# Molecular recognition between a minibinder and an acyl carrier protein

The target is the acyl carrier protein of a Comamonadaceae bacterium.

Target sequence: MHKETSPMAAPADPRDFIVQLLKEKGPVPEQNIGALNFLETGLIDSFALIKFIFRIEDAYGIAFSPEEMACREIHTVDGLAQLITTKRSAPAPGEEHTA

Starting binder sequence: PSAFEFFLEQYEKLIYIPGEASIAKMLYPFQQVMRSNASEKEKEIATKLLIDFLIIQKKLIGSKQFFIDNKNKMKELIDDAKLFDKIFDKVINN

Here is the predicted structure of the unmutated complex.
């Protein structure tokens, strides 16, 4: 199945995509993964976080605002998943990050 | 704020805070400027400011080796690999 117009090569559930990205870096705790702060626990470094953000923006066609980039939620599995879901429901991405 | 305004805000906030996190947090807005509809002049200014930022980071960290060890991780964040190599060379040699 090929879908040329959609970055949905990534899993439809953003949470699953985030977990997939984390697993590329190493073992991921199985318990309470939603609340896991993958930056503060050292599971990923700061460069890897920014690379994840770019991969997410490309996969879902979104752009995080400066305010969203500053939120602690972007460092947790559930928080980042919610930010993605919220961005996908909002007005066209170009309007939000060109302000 | 515009991508360029965001970049300037991050530059001012992070310029004297040494370390991996500051460098990563500065590379994100830089790349957003380069992907944006910013003018060529703004992209030139952002490039010069990033070089200055990284030279100051190198001085504060006190380690050229830190930059060499992390070169590939930084390069992966920038679309224009030739531009990154020019920036990196200026940082290492100054």
């Amino acid at each position: 199945m090929h879908k040329e117009t959609s970055p949905m090569a990534a899993p439809a559930d953003p949470r699953d995509f985030i977990v997939q990205l984390l697993k590329e870096k190493g073992p991921v705790p199985e318990q309470n993964i939603g609340a896991l702060n993958f930056l503060e626990t050292g599971l990923i470094d700061s460069f890897a976080l920014i690379k994840f953000i770019f991969r997410i923006e490309d996969a879902y066609g979104i752009a995080f605002s400066p305010e969203e980039m500053a939120c602690r939620e972007i460092h947790t599995v559930d928080g980042l998943a919610q930010l993605i879901t919220t961005k996908r429901s909002a007005p066209a991405p170009g309007e939000e990050h060109t302000a | 704020p515009s991508a360029f305004e965001f970049f300037l805000e991050q530059y001012e906030k992070l310029i004297y805070i040494p370390g991996e996190a500051s460098i990563a947090k500065m590379l994100y807005p830089f790349q957003q400027v380069m992907r944006s509809n910013a003018s060529e002049k703004e992209k030139e200014i952002a490039t010069k400011l990033l070089i200055d930022f990284l030279i100051i980071q190198k001085k504060l960290i006190g380690s050229k080796q830190f930059f060499i060890d992390n070169k590939n991780k930084m390069k992966e964040l920038i679309d224009d690999a030739k531009l990154f190599d020019k920036i990196f060379d200026k940082v290492i040699n100054n």

All structures and binding outcomes described here are computed, not measured.

## Round 1: Met74Trp

Met74, on the binder's fourth helix, rests against target Phe47 and is replaced by tryptophan. The variant ranks far worse than the starting design, which remains the baseline. No reliable bound arrangement emerges. The space beside Phe47 probably accommodates a flexible methionine more easily than a broad, rigid indole.

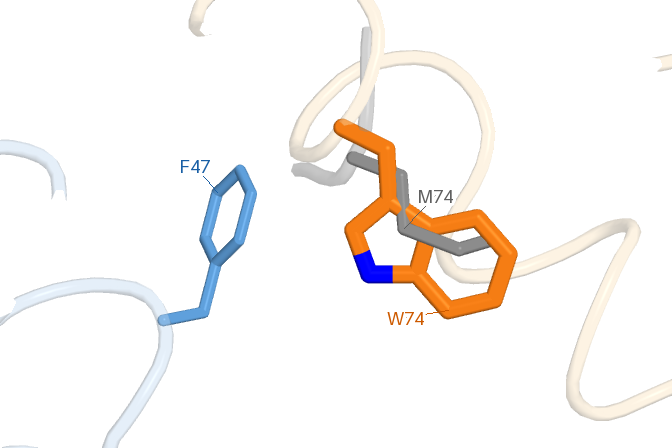
Met74Trp beside target Phe47, with the old side chain in gray, the new one in orange and target residues in blue. The close-ups each come from a single predicted structure, whose polar contacts are dashed; a bond that most other predictions lack is treated as absent in the text.

## Round 2: Tyr28Phe

Tyr28, on the binder's second helix, lies against target Ile50, Ile53, Phe54 and Met69 and hydrogen-bonds to Glu57. Substituting phenylalanine removes only its hydroxyl. Predicted affinity is lower. The ring keeps its hydrophobic partners but loses the hydrogen bond, suggesting that this polar link adds something that packing alone cannot supply.

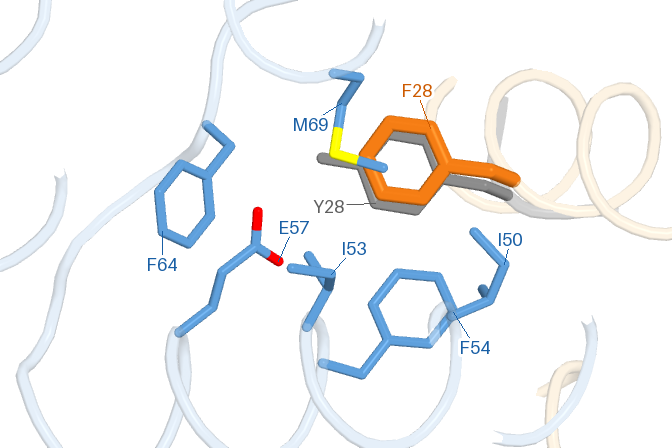
Tyr28Phe among target Ile50, Ile53, Phe54, Glu57 and Met69.

## Round 3: Leu77Trp

Tryptophan replaces binder Leu77, a fourth-helix residue that touches target Phe47, Ile50, Lys51 and Phe54. The design underperforms badly in silico, and its position on the target becomes uncertain. Although this patch is largely hydrophobic, leucine may already fill the available room.

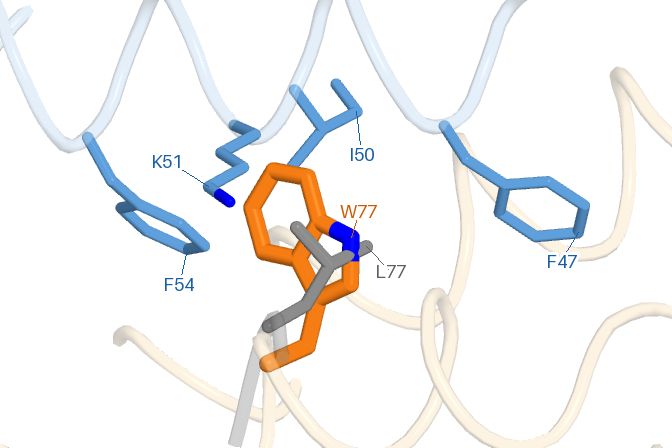
Leu77Trp, superimposed on the baseline pose, with target Phe47, Ile50, Lys51 and Phe54.

## Round 4: Phe6Leu, Ala21Leu and Tyr28Phe

Leucines replace binder Phe6, which meets target Pro66 from the first helix, and binder Ala21, which grazes target Ser46 from the second. Tyr28Phe accompanies them at the hydrophobic patch beside target Glu57. The combination ranks worse.

Leu6 retains Pro66, Leu21 settles against Ser46, and Phe28 adds target Phe64. Binder Gln10 and Glu20 also gain contacts, but positions 28 and 32 both lose their hydrogen bonds to Glu57, with binder Gln32 turning to the Phe64 backbone. Tyr28Phe is unfavorable alone and may account for the decline.

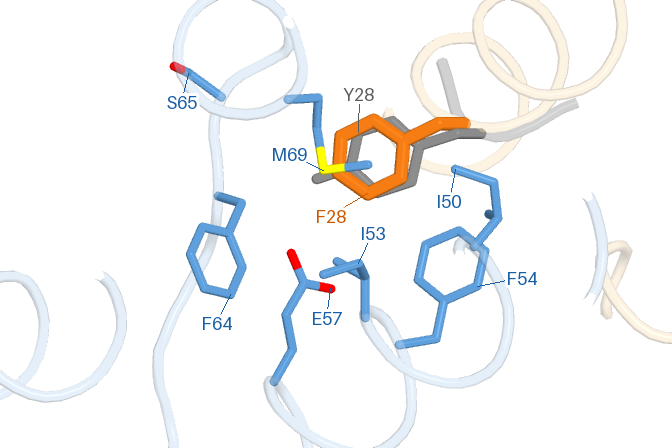
Tyr28Phe with target Ile50, Phe54, Glu57, Phe64 and Met69.

## Round 5: Glu20Asn

Glu20, on the binder's second helix, touches target Asp45, Ser46 and Phe47 and hydrogen-bonds to the Ser46 backbone. Asparagine removes its negative charge, which lies close to that of Asp45. The result ranks worse. Asn20 touches only Phe47, so losing the hydrogen bond and packing seems to outweigh any relief from repulsion.

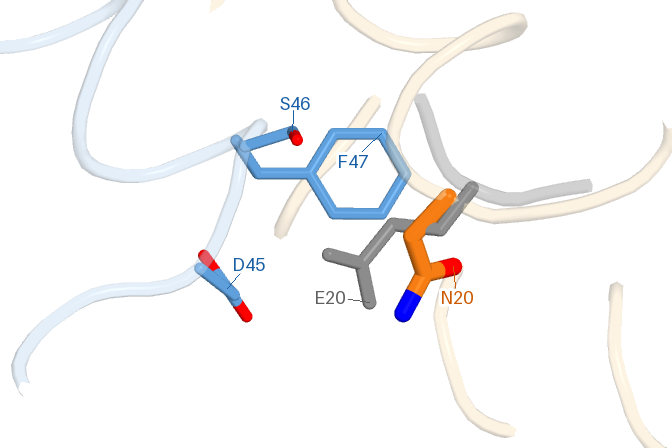
Glu20Asn near target Asp45, Ser46 and Phe47.

## Round 6: Pro1Phe

Pro1, in the binder's N-terminal loop, lies against target Pro66 and is changed to phenylalanine. Predicted affinity is much lower. The modelled complex is too uncertain to explain why, though a bulky aromatic group may be hard to accommodate at this edge.

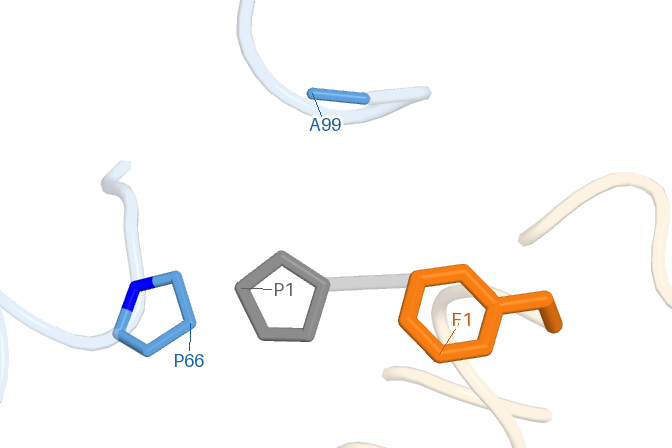
Pro1Phe, overlaid on the baseline pose, with target Pro66 and Ala99.

## Round 7: Phe6Leu, Glu20Leu and Asn70Trp

This round alters binder Phe6 beside target Pro66, binder Glu20 at the target's Ser46 backbone, and binder Asn70, which meets target Phe47 from the fourth helix. The variant ranks far worse and yields no dependable complex. Leucine cannot reproduce glutamate's hydrogen bond, and tryptophan may crowd Phe47, but the effects cannot be separated.

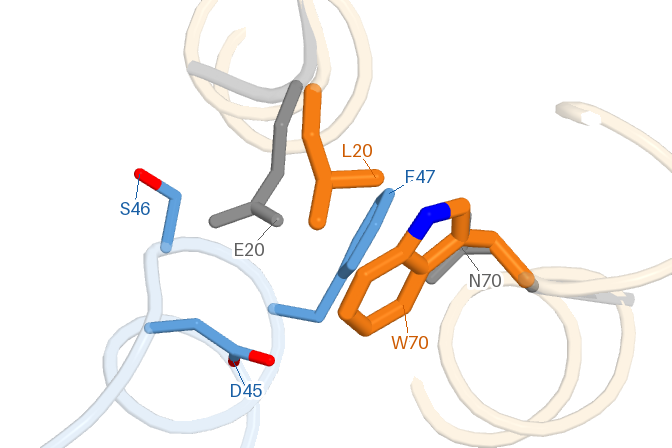
Glu20Leu and Asn70Trp, placed on the baseline pose, with target Asp45, Ser46 and Phe47.

## Round 8: Glu20Tyr

Tyrosine takes the place of binder Glu20, next to target Asp45, Ser46 and Phe47. In silico, it underperforms by a wide margin, and the binder cannot be placed with confidence. As with asparagine, the hydrogen bond to the Ser46 backbone is probably lost, and the ring may add crowding.

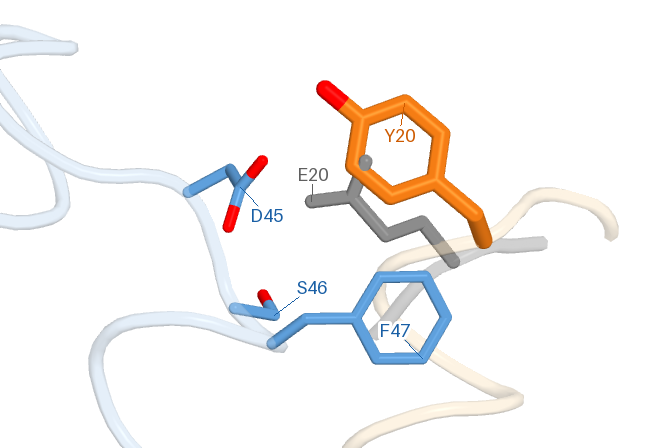
Glu20Tyr beside target Asp45, Ser46 and Phe47.

## Round 9: Lys73Tyr

Lys73, on the binder's fourth helix, forms a salt bridge with target Asp45 and leans on Phe47. With tyrosine here, predicted affinity is far lower. Tyr73 still touches Phe47, but the salt bridge is gone. Lysine likely suits the site because it offers both a hydrocarbon stem for the ring and a charged tip for the carboxylate.

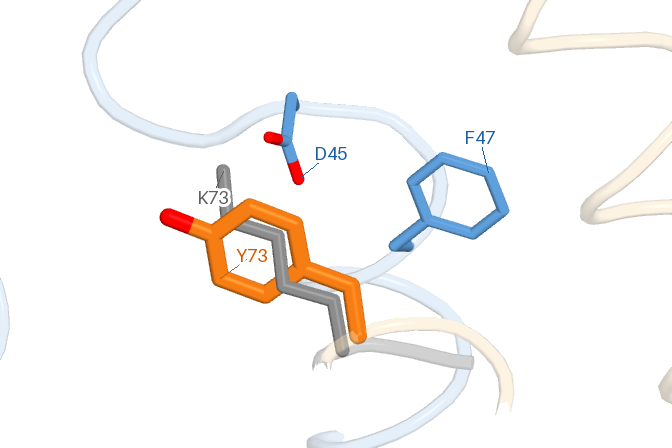
Lys73Tyr with target Asp45 and Phe47.

## Round 10: Gln32Lys

Gln32, on the binder's second helix, hydrogen-bonds to target Glu57 and is replaced by lysine. The variant ranks better and becomes the baseline. Lys32 forms a salt bridge with Glu57, while binder Glu20 gains a further hydrogen bond to target Ser46. The likely advantage is that a neutral partner for the acidic Glu57 gives way to an oppositely charged one.

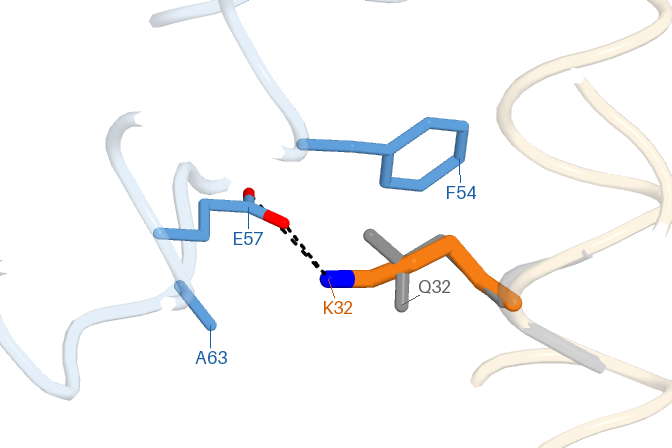
Gln32Lys with target Phe54, Glu57 and Ala63.

## Round 11: Pro1Gln, Pro29His and Lys86Glu

Of these binder positions, only Pro1 has a consistent partner, target Pro66. Pro29 lies on the second helix and Lys86 on the fifth. Together the substitutions outperform the baseline in silico, and all three are carried forward.

His29 now meets Pro66, while Gln1 and Glu86 make no lasting target contact. Binder Phe6 and Leu27 ease away from target Met69 and Phe47, respectively. The new histidine contact may help, as may removing a proline from a helix, but no single substitution can be credited.

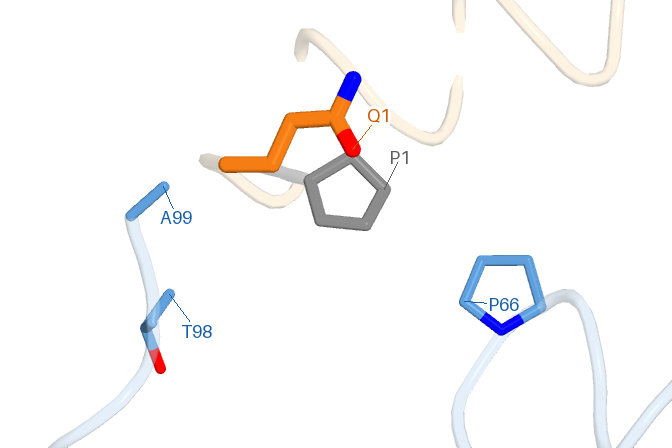
Pro1Gln with target Pro66, Thr98 and Ala99.

## Round 12: Ala24Val, Tyr28His and Met74Ile

Binder Ala24, on the second helix, sits against target Ser46 and Phe47. It changes along with binder Met74, also at Phe47, and Tyr28, which spans the hydrophobic patch and target Glu57. The design ranks far worse, with no trustworthy binding geometry. Branching close to the backbone in valine and isoleucine may disturb the helices, and histidine offers less nonpolar surface than tyrosine. Any of these could contribute.

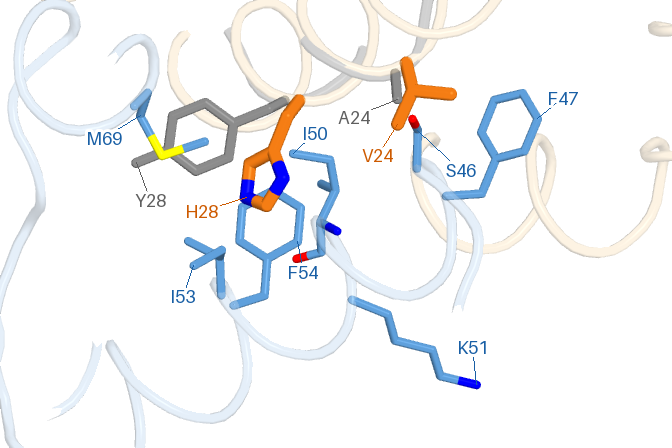
Tyr28His and Ala24Val, overlaid on the baseline pose, with target Ser46, Phe47, Ile50 and Phe54.

## Round 13: Phe6Met, Tyr28Asp and Arg35Tyr

In the baseline, binder Phe6 touches target Pro66, while binder Tyr28 and Arg35, both on the second helix, share target Phe54. Replacing all three makes predicted affinity much lower and leaves the complex poorly defined. Asp28 is a plausible cause, since it removes a ring and would bring negative charge near target Glu57, but it is not tested alone.

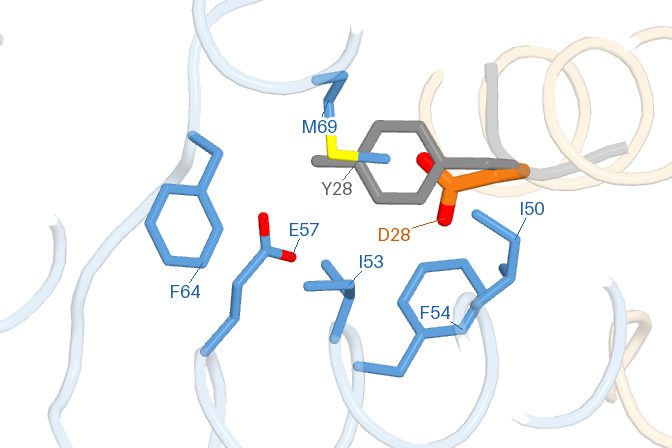
Tyr28Asp, superimposed on the baseline pose, with target Ile50, Ile53, Phe54, Glu57 and Met69.

## Round 14: Leu27Ile

Leu27, on the binder's second helix, only brushes target Phe47 in this baseline and is exchanged for isoleucine. The ranking is essentially unchanged, and leucine stays. Ile27 makes no persistent target contact, suggesting that so marginal an interaction costs little to lose.

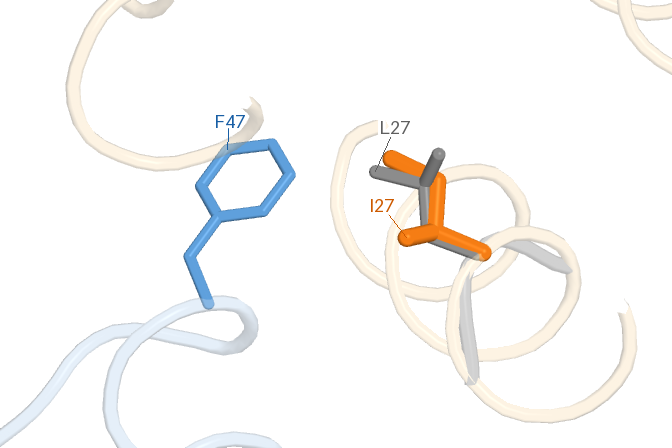
Leu27Ile near target Phe47.

## Round 15: Lys25Leu

Leucine replaces binder Lys25, a second-helix residue in glancing contact with target Ile50, Met69 and Ala70. Predicted affinity is higher, and the substitution joins the baseline. Leu25 nestles against Met69, and binder Leu27 regains its packing with target Phe47. A nonpolar side chain probably suits these surroundings better than a charged one that prefers to stay hydrated.

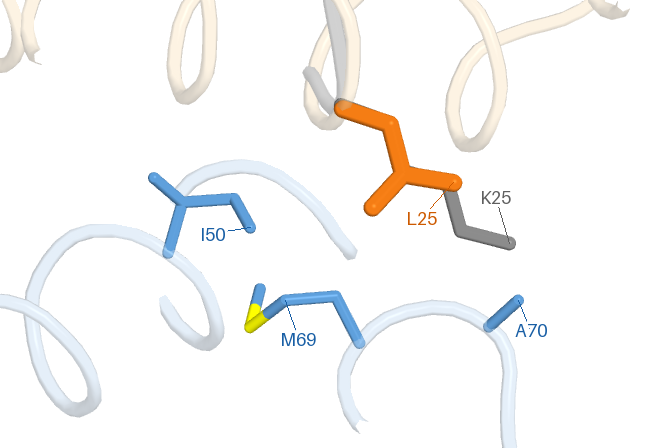
Lys25Leu with target Ile50, Met69 and Ala70.

## Round 16: Glu76Asp

Glu76, on the binder's fourth helix, forms a salt bridge with target Lys51 and is shortened to aspartate. The variant ranks about level with the baseline and is not adopted. Asp76 keeps the bridge and adds packing and a backbone hydrogen bond with Lys51. The charge pairing appears to matter more than side-chain length.

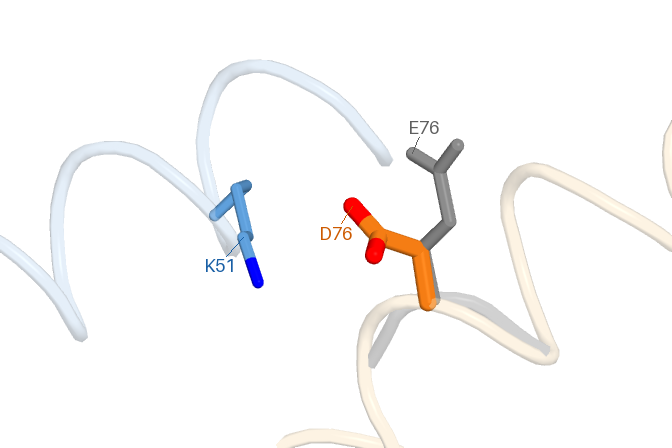
Glu76Asp beside target Lys51.

## Round 17: Leu77Met

Binder Leu77, now touching target Phe47, Ile50 and Lys51, becomes methionine. The design strongly underperforms in silico. Met77 keeps Phe47 and Ile50 but loses Lys51. Elsewhere, binder Leu27 slips off Phe47 and binder Arg35 gains target Phe54. Together with the tryptophan result, this suggests that the site depends on leucine's shape as well as its hydrophobicity.

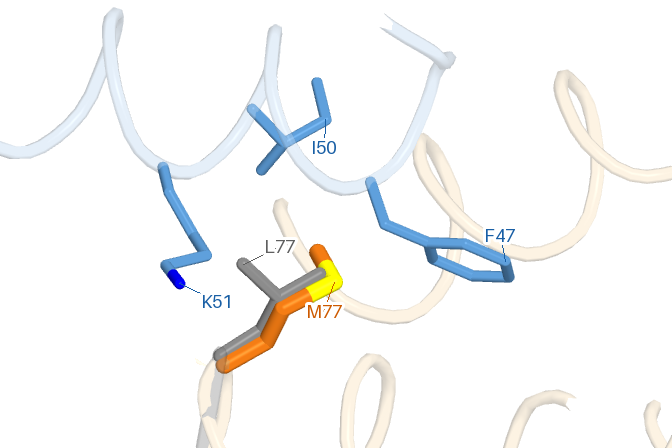
Leu77Met with target Phe47, Ile50 and Lys51.

## Round 18: Phe6Ile

Isoleucine replaces binder Phe6 against target Pro66. Predicted affinity holds about steady, and the baseline keeps phenylalanine. Ile6 makes the same contact, so an aromatic ring seems unnecessary for meeting this small nonpolar surface.

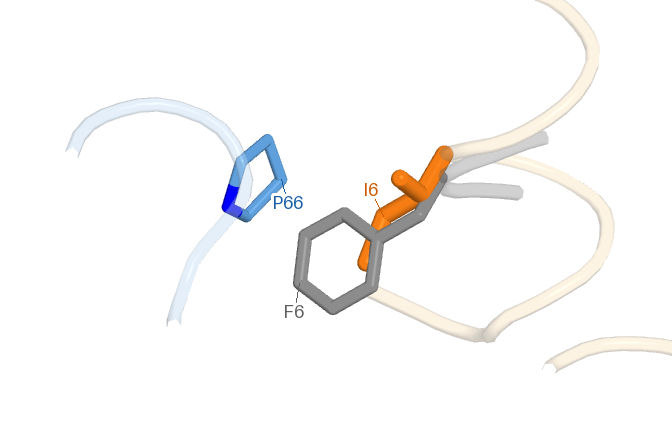
Phe6Ile next to target Pro66.

## Round 19: Tyr28Arg

Arginine replaces binder Tyr28, which covers target Ile50, Ile53, Phe54 and Met69 and hydrogen-bonds to Glu57. The variant ranks far worse and is set aside.

Arg28 forms a salt bridge with Glu57 and a hydrogen bond to the target's Phe64 backbone, but loses Ile53. Although binder Phe66 and Glu76 gain contacts, binder Leu25, His29 and Lys32 lose their links to target Met69, Pro66 and Glu57, respectively. Arginine may compete with Lys32 for the same carboxylate while fitting the hydrophobic patch less well.

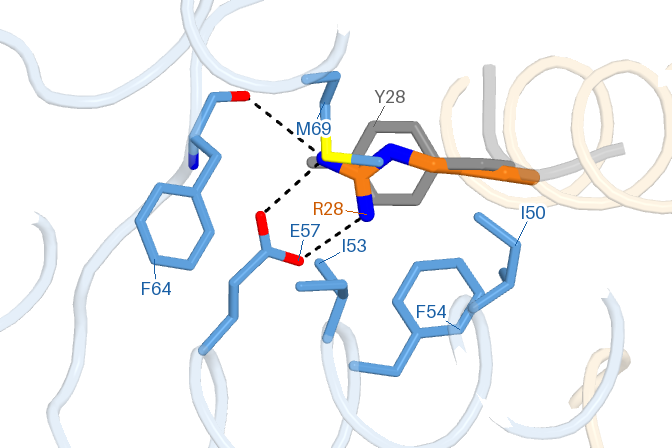
Tyr28Arg among target Ile50, Ile53, Phe54, Glu57, Phe64 and Met69.

## The resulting design and what the target favors

The best design is the baseline set in round 15, carrying Pro1Gln, Lys25Leu, Pro29His, Gln32Lys and Lys86Glu. It ranks far better than the start, and its interface is confidently predicted.

Final binder sequence: QSAFEFFLEQYEKLIYIPGEASIALMLYHFQKVMRSNASEKEKEIATKLLIDFLIIQKKLIGSKQFFIDNKNKMKELIDDAKLFDEIFDKVINN

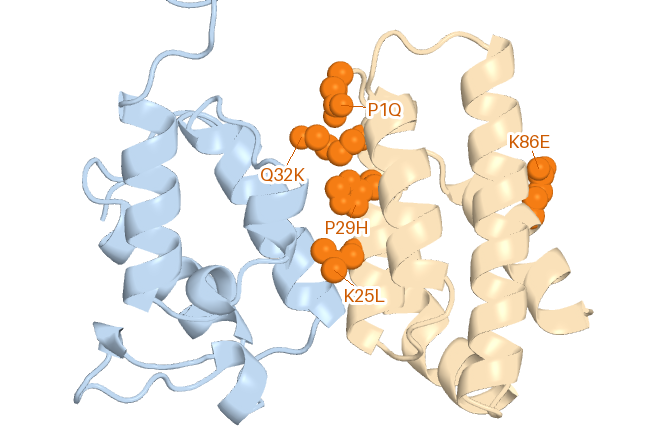
The final complex, with the target in pale blue, the binder in pale orange and side chains that differ from the start as orange spheres.

The predictions favor a binder whose second and fourth helices fit closely around target Phe47, Ile50 and Phe54. On the binder, position 28 does best with tyrosine, which supplies both a ring and a hydrogen bond, and position 77 with leucine. Binder Ile23, Ala24, Leu27, Asn70 and Met74 surround Phe47, while Leu25 extends the nonpolar surface to target Met69. Beside target Pro66, binder position 6 accepts either phenylalanine or isoleucine.

Around this core, the predictions favor complementary charges: binder lysines at 32 and 73 for target Glu57 and Asp45, and either acidic residue at 76 for target Lys51. Binder Glu20 is preferred for hydrogen bonding at target Ser46 despite the like charge nearby. The computed results argue against bulky aromatics at binder positions 1, 20, 73, 74 and 77, and against a new salt bridge made at the expense of established contacts.